The target was the YnfC family lipoprotein from Escherichia coli.

Target sequence: KLAASPTTKSNDKTLSVSATPSTDPIKKLDYTAVTLLNNQRVGNVKQSCEYDSHANPVDCQLIIVDEGVKPAVERVYTIKNTIDYY

Starting nanobody (VHH) binder, numbered sequentially along the chain: EVQLVESGGGLVQAGDSLRLSCTASGRTSLILAMAWFRQAPGKEREFVSVIHWVTGNTDYADSVRGRFSISADSAKNTVYLQMNSLKPEDTAVYYCAVERRRTGYSRRDPEAYDHWGQGTQVTVSS

Predicted starting complex, target first:
């Protein structure tokens, strides 16, 4: 699985994003991501889905937590797919 | 849907420790938080502890802070409650709860949770 950790600097601040896909080969859309500002966690993201018997995603949830503000802001997004097979 | 199975309850002496576990099965991909509540005879169900499934941040009722510790193994969809320095007033049925949809309720409120376990009895004798 591919994991990426790009780093950006601006005005002596370091911004780092680290994304980790799921190790389960069926769960192809699942991942987590963490954002650090000066090595402190300021963002947390998780996407997870339920998969049908054909390994297609049918019910997905994206959770975004912004910890760079007080109080932290949590946003939850969902997508549901109905798939018919013939 | 999701099923929750608690284990680890029992009869212990004051001052002892117990570790409860709760494993989620079924539709477990969409967990936001898992929590422990407890209910003593004749009392309302009360919040014990919660762990956020994404951030790992935890919260505790004042009555257990410093004595109880919640942790999770997200790969196993399992939450644990380590209970140290047990007192007779900790005697209760302990329930595991899971939040899969944000409801707007505080995670200290039972109404935030959409699935519950059957409970496990913890009895602390003096």
């Amino acid at each position: 699985k591919l994991a990426a950790s790009p780093t950006t600097k601006s005005n002596d601040k370091t911004l780092s994003v680290s994304a980790t896909p799921s190790t389960d080969p069926i769960k192809k859309l699942d991942y987590t991501a963490v954002t650090l500002l000066n090595n402190q966690r300021v963002g947390n993201v998780k996407q997870s889905c339920e998969y049908d018997s054909h390994a297609n995603p049918v019910d997905c949830q994206l959770i975004i937590v912004d910890e760079g503000v007080k109080p932290a802001v949590e946003r939850v997004y969902t997508i549901k797919n109905t798939i018919d097979y013939y | 849907e999701v099923q929750l199975v608690e284990s680890g309850g029992g009869l212990v002496q004051a001052g002892d420790s117990l570790r409860l576990s709760c494993t989620a099965s079924g539709r477990t991909s969409l967990i936001l938080a898992m929590a422990w509540f407890r209910q003593a005879p004749g009392k309302e169900r009360e919040f014990v502890s919660v762990i956020h499934w994404v951030t790992g941040n935890t919260d505790y009722a004042d009555s257990v802070r410093g004595r109880f510790s919640i942790s999770a193994d997200s790969a196993k969809n399992t939450v644990y409650l380590q209970m140290n320095s047990l007192k007779p007033e900790d005697t209760a049925v302990y329930y595991c709860a899971v939040e899969r949809r944000r409801t707007g309720y505080s995670r200290r409120d039972p109404e935030a949770y959409d699935h519950w376990g059957q409970g496990t009895q913890v009895t602390v004798s003096s």

All structures and binding effects described here were computed predictions, not measurements.

The first mutant was S29M+L30Q, in the binder's CDR1. The backbone of S29 had hydrogen-bonded to target S48, while L30 lay against target S48, E50 and Q61. It underperformed in silico against the reference (the leading design at any point, here the starting one). The complex could not be modelled reliably, so neither change could be singled out.

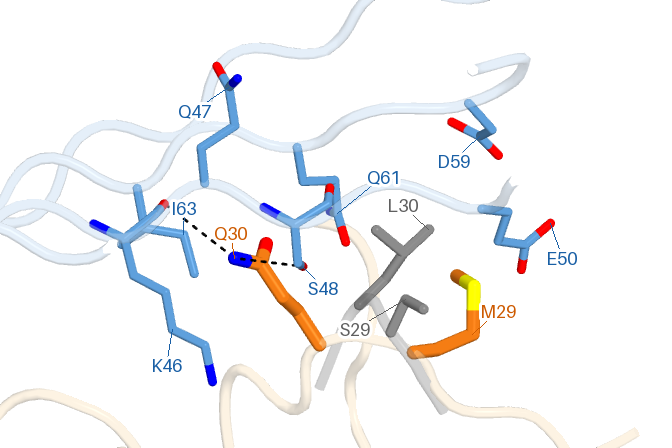
S29M+L30Q near target S48, E50 and Q61, with old side chains in gray, new ones in orange and target residues in blue. These views use one predicted model apiece and draw its polar contacts as dashes; the description keeps to bonds found in a majority of the models.

N57Y+R107K altered a CDR2 asparagine that hydrogen-bonded to target E67 and a CDR3 arginine that formed a salt bridge with target E74. Predicted affinity fell. Neither replacement kept a consistent contact, although binder R102 took up a bridge to E74. Losing either original polar interaction could have been responsible.

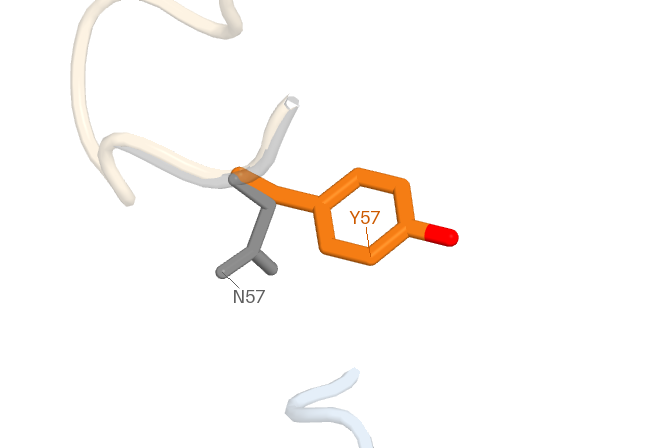
N57Y, with the old binder overlaid on the new pose and no target residue near enough to draw.

L30S+L32Y changed both CDR1 leucines, L30 over target S48, E50 and Q61, and L32 against target I63. The modelled interface deteriorated. Y32 hydrogen-bonded to Q61 and met I63 and V76 of the target, but S30 only grazed Q61, and binder R100 lost its links to E50 and Q61. The tyrosine's gains may not have covered those losses.

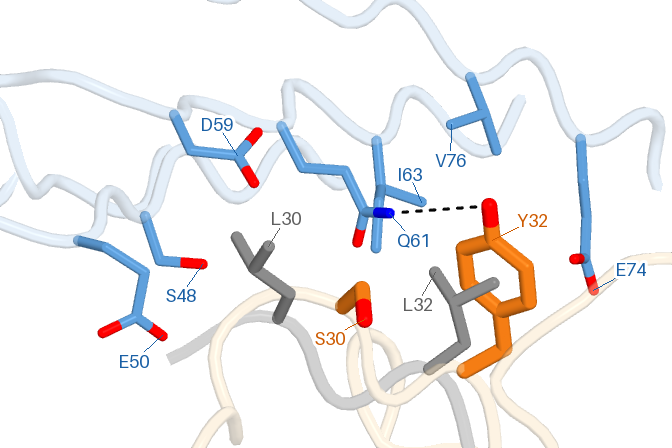
L30S+L32Y with target S48, E50, Q61, I63 and V76.

S29Y put an aromatic ring on the residue whose backbone bonded to target S48. The prediction was essentially unchanged, and the reference stayed. The tyrosine spread across target S48, C49, E50 and D59, hydrogen-bonding to both acids, while binder R100 lost its salt bridge to E50. One set of interactions seemed to have been traded for another.

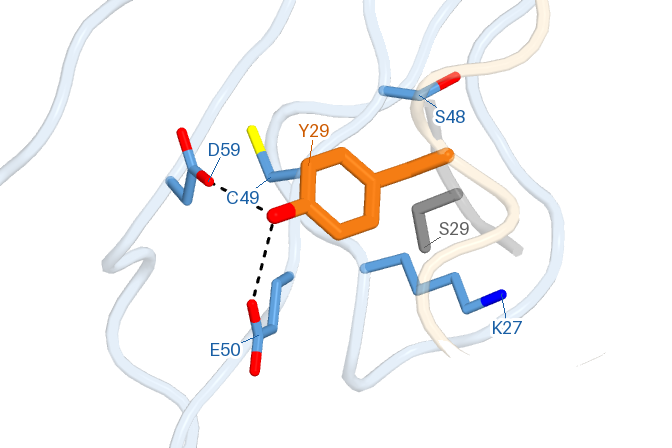
S29Y with target S48, C49, E50 and D59.

L30Y+L32N returned to the leucines, the first resting on target S48, E50 and Q61 and the second on I63. This mutant came out behind in the prediction. Y30 hydrogen-bonded to target D59, and N32 to Q61 while still touching I63. Possibly a polar amide suited the nonpolar I63 less well than leucine, but the two effects were not separated.

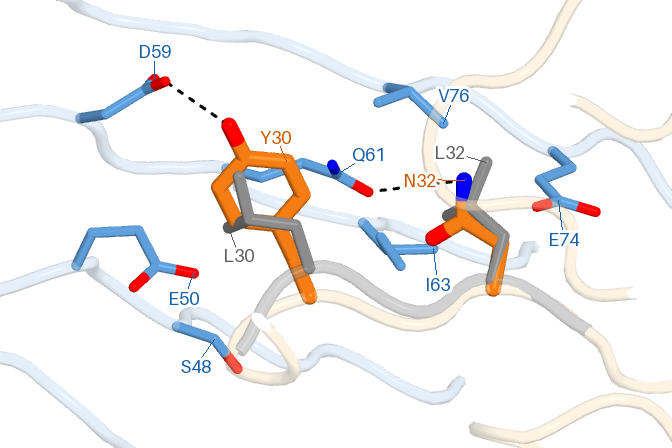
L30Y+L32N with target D59, Q61 and I63.

T55Q+R107A combined changes in CDR2 and CDR3. T55 had sat against target N44 and V65 with its backbone bonded to target R41, and R107 had paired with target E74. The mutant was predicted to bind far more weakly. No dependable arrangement emerged, perhaps because two separate attachment points were disturbed at once.

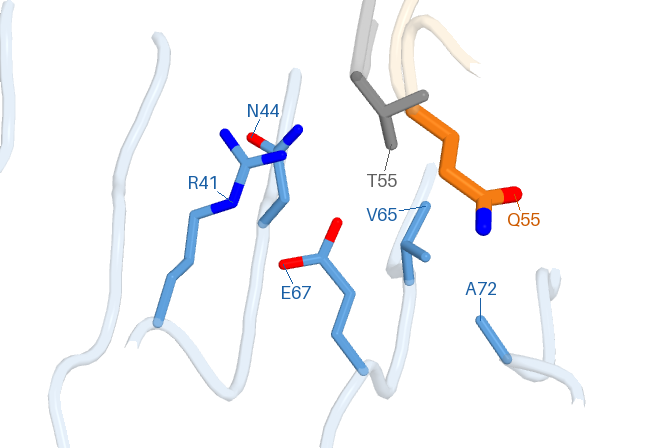
T55Q with target R41, N44 and V65.

R101S removed a CDR3 positive charge that lay close to another, target K80. Predicted affinity held level, and the change was not kept. The serine found no lasting partner. Binder S29 gained a hydrogen bond to target E50 as R100 lost its bridge there, so any repulsion relieved was apparently minor or offset.

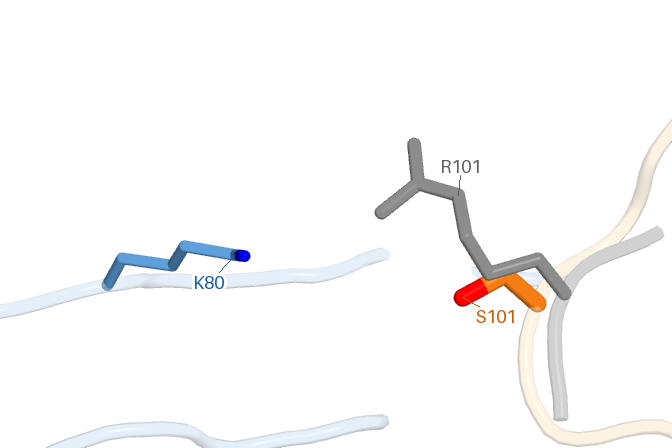
R101S with target K80.

S29D introduced an acid where the binder's backbone met target S48. The modelled interface deteriorated. The aspartate paired with target K27 but also approached the like-charged target D30, and the nanobody shifted. Binder H52 lost its hydrogen bond to target E74, and V54 left target N44 and K46. The new salt bridge probably did not repay the disruption to CDR2.

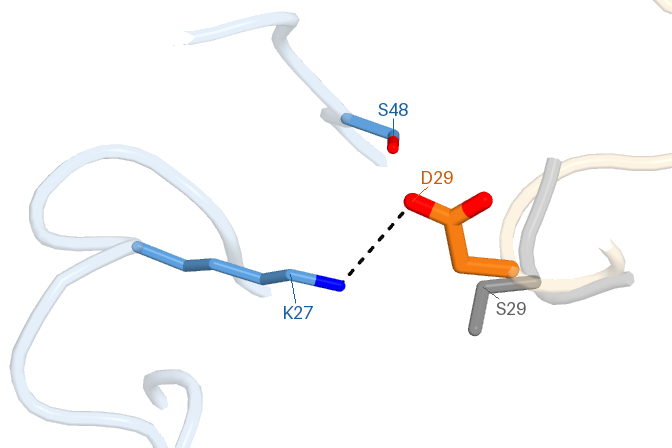
S29D with target K27 and S48, the old binder overlaid on the new pose.

L30D replaced the leucine covering target S48, E50 and Q61. It underperformed in silico, and its placement on the target was uncertain. A short carboxylate would plausibly cover less surface and be repelled by target E50 and D59, though no reliable structure confirmed this.

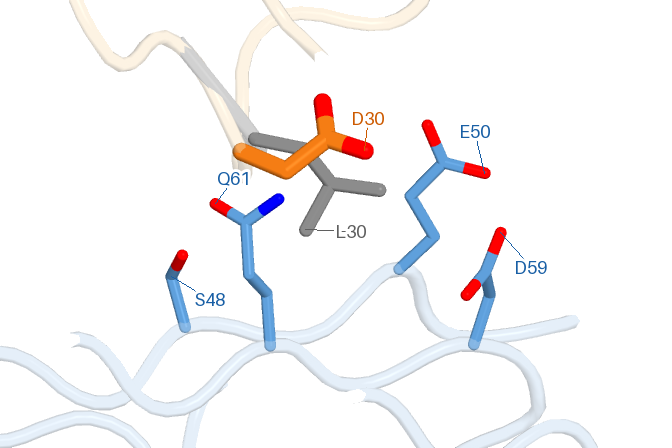
L30D overlaid on the earlier pose, with target S48, E50, D59 and Q61.

R107K alone kept the positive charge of the residue that bridged to target E74. Predicted affinity fell. Lysine made no persistent contact, and binder S29 and V54 also lost contacts, despite some gains nearby. This change was therefore enough for a loss without N57Y. Arginine's longer reach and broad guanidinium group probably mattered beyond its charge.

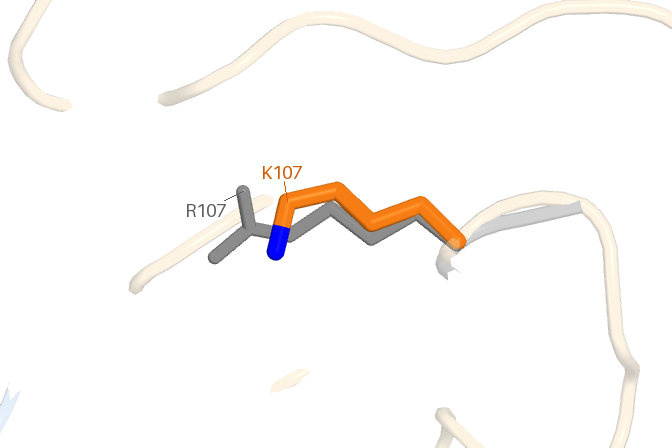
R107K, with the old binder overlaid on the new pose and no target residue within drawing range.

T55N exchanged the threonine beside target R41, N44 and V65 for an amide. It came out behind in the prediction, with no trustworthy model of the complex. Asparagine lacks threonine's branching and methyl group, which may have been needed against V65.

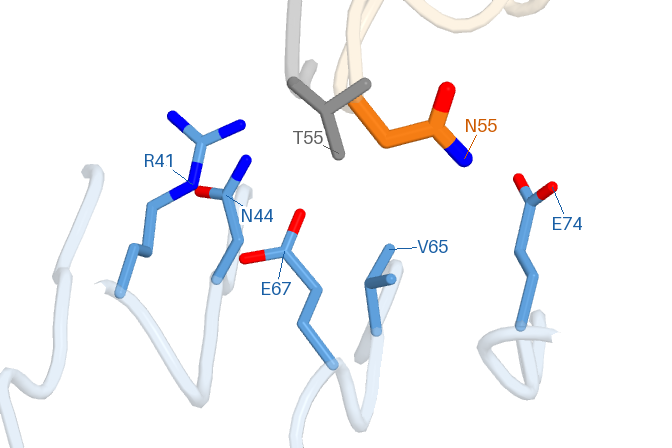
T55N with target R41, N44 and V65.

L30H placed an imidazole where leucine had touched target S48, E50 and Q61. The modelled interface improved, and this mutant became the reference. The histidine lay along target S48, C49, D59, C60 and Q61, hydrogen-bonding to S48 and to both the side chain and backbone of D59. Binder S29 exchanged its backbone bond to S48 for a bond to E50. A compact ring offering both surface contact and hydrogen bonds appeared to suit these polar strands.

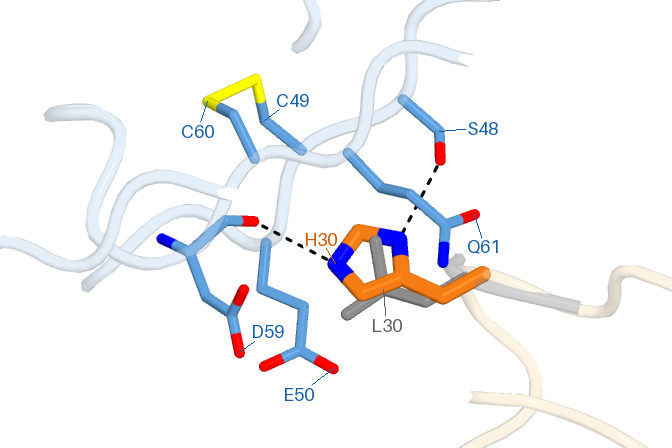
L30H with target S48, C49, D59, C60 and Q61.

S29R+V54Y enlarged two binder residues. S29 now hydrogen-bonded to target E50, and V54 in CDR2 nestled against target N44, K46 and I63. Predicted affinity fell sharply. R29 came near the positive target K27, Y54 hydrogen-bonded to K46 but no longer met N44, and the binder moved, costing R27 its salt bridge and H30 its backbone bond with target D59. Repulsion, added bulk or both could have caused the shift.

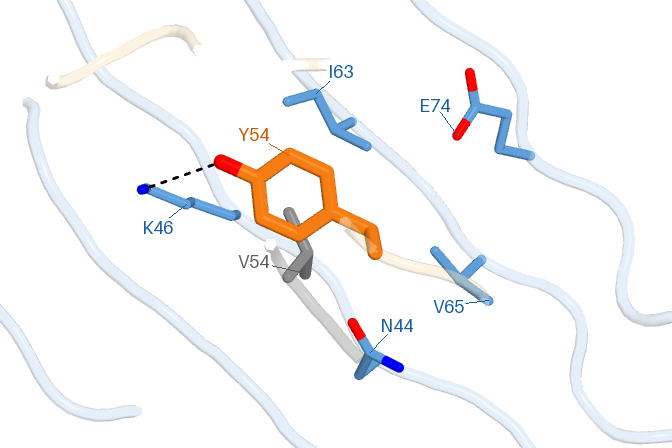
V54Y with target N44, K46 and I63.

L32I+R100G came next. In the reference, L32 touched target Q61, I63 and V76, while R100 in CDR3 bridged to target E50 and bonded to Q61 through its backbone. The mutant outperformed in silico and became the reference, retaining H30. I32 stayed against I63 and V76, and G100 kept the backbone bond, which needs no side chain. Binder S29 regained its backbone bond to S48, while H30 left S48 and R27 lost a bridge to E50. The contacts did not clearly explain the gain, and neither change could be credited alone.

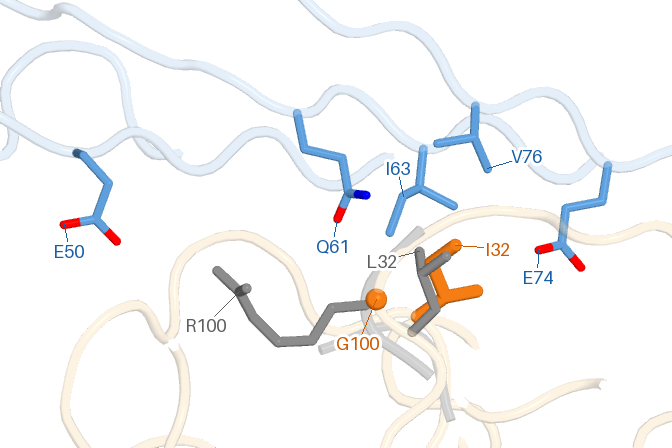
L32I+R100G with target E50, Q61, I63 and V76.

S29T added a methyl group to a serine now lying along target S48, C49 and E50 and hydrogen-bonding to S48 and E50. The mutant came out level in the prediction, so serine was retained. Threonine kept the backbone bond to S48 but not the bonds to E50, while binder R27 regained its salt bridge there, which may have compensated.

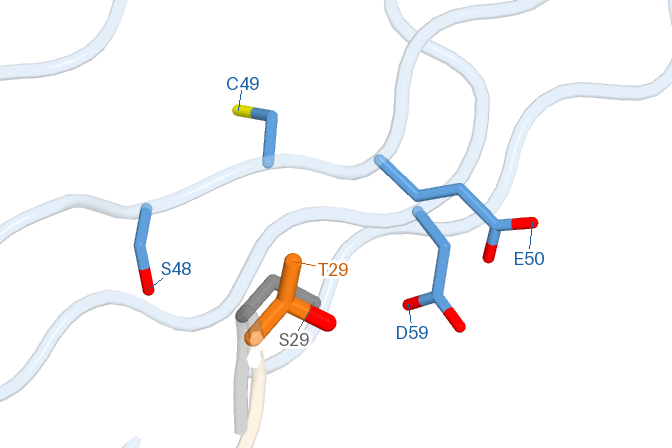
S29T with target S48, C49 and E50.

H30L restored the original leucine in place of the histidine that bonded to target D59 and touched Q61. It was predicted to bind more weakly. Leucine contacted target E50 and Q61 but could not hydrogen-bond to D59, and binder S29 lost its packing with S48 and C49. The reversal supported histidine's value in this newer background too.

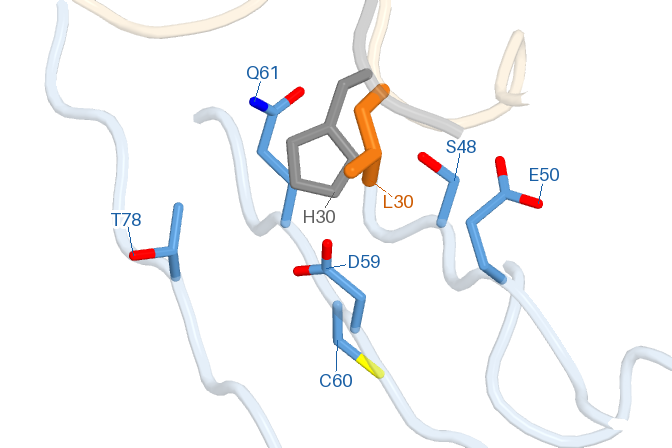
H30L with target E50, D59 and Q61.

T55S removed just a methyl group from the threonine lying against target N44 and V65 and bonded to R41. The modelled interface deteriorated markedly. Serine kept the backbone bond and the V65 contact but lost N44, and binder N57 lost its own hydrogen bond to R41. Together with T55N, this suggested that threonine's branched shape helped seat CDR2, although the drop was large for such modest contact losses.

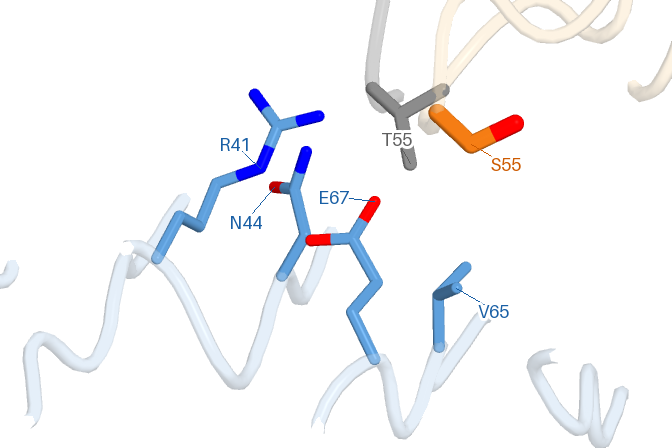
T55S with target R41, N44 and V65.

R27F+R102K replaced two arginines. R27 in CDR1 touched target E50 and bridged to D59, though it lay near the like-charged K80. R102 in CDR3 rested on target E74 and V76 and hydrogen-bonded to the E74 backbone. The mutant came out far behind in the prediction, and no credible binding arrangement was found. Phenylalanine cannot form a salt bridge and lysine offers fewer hydrogen-bond donors, but their shares of the loss were unknown.

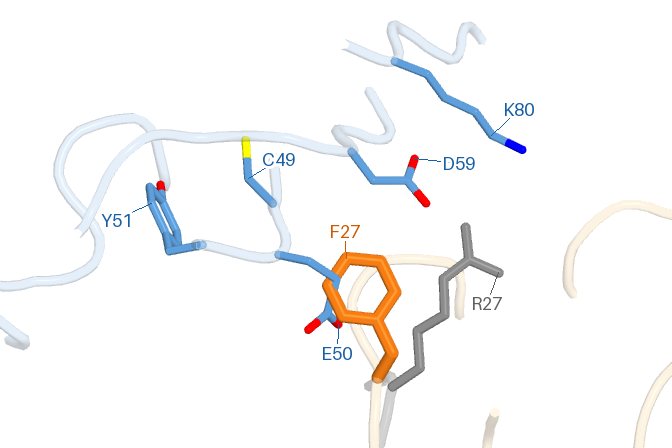
R27F overlaid on the earlier pose, with target E50, D59 and K80.

T28S+H30R changed a CDR1 threonine whose backbone bonded to target E50, along with the histidine at target D59 and Q61. Predicted affinity fell. R30 formed a salt bridge with D59, but S28 scarcely reached E50, and binder S29 lost its contacts with that glutamate. The loop's loosened hold on E50, from either change, probably outweighed the new charge pair.

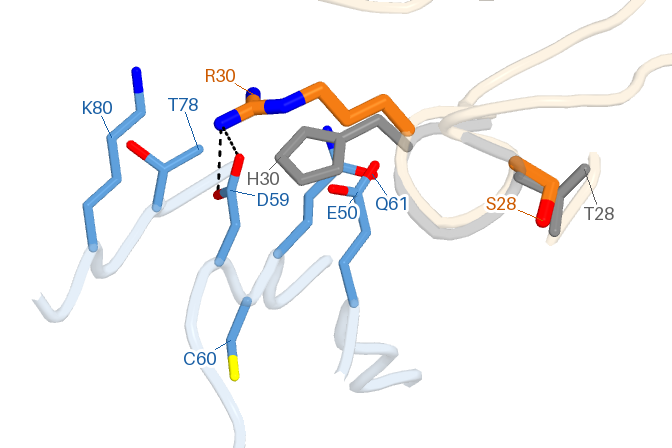
T28S+H30R with target E50, D59 and Q61.

The best design overall was L30H+L32I+R100G. It far outperformed the starting nanobody in silico, although its predicted interface carried only moderate confidence.

Final sequence: EVQLVESGGGLVQAGDSLRLSCTASGRTSHIIAMAWFRQAPGKEREFVSVIHWVTGNTDYADSVRGRFSISADSAKNTVYLQMNSLKPEDTAVYYCAVEGRRTGYSRRDPEAYDHWGQGTQVTVSS

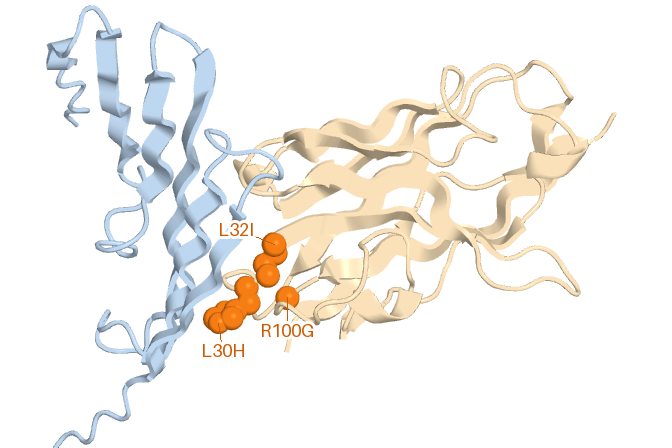
The whole final complex, with the target in pale blue, the binder in pale orange and side chains that differ from the start as orange spheres.

Against this target, the predictions favored a CDR1 lying closely along the strands bearing target S48, E50, D59 and Q61. Histidine was preferred at binder position 30, combining ring contact with a hydrogen bond to D59. Reaching D59 was no guarantee, since tyrosine and arginine did so in unsuccessful double mutants. Binder position 29 accepted serine, threonine or tyrosine, all uncharged and hydroxyl-bearing. The favored design had an aliphatic residue at 32 against target I63 and V76, and glycine at 100 keeping the backbone bond to Q61, although these were tested only together.

In CDR2, the predictions favored threonine at 55 beside target R41, N44 and V65. They retained V54 against target N44, K46 and I63, H52 at E74, and N57 at R41 and E67, though these were never changed individually. Arginine was preferred at binder 107 for target E74. The evidence for R27 and R102 rested on one double mutant, while R101 appeared dispensable. The changes to avoid, on these predictions, were aspartate at 29 or 30 and seemingly conservative swaps such as T55S and R107K.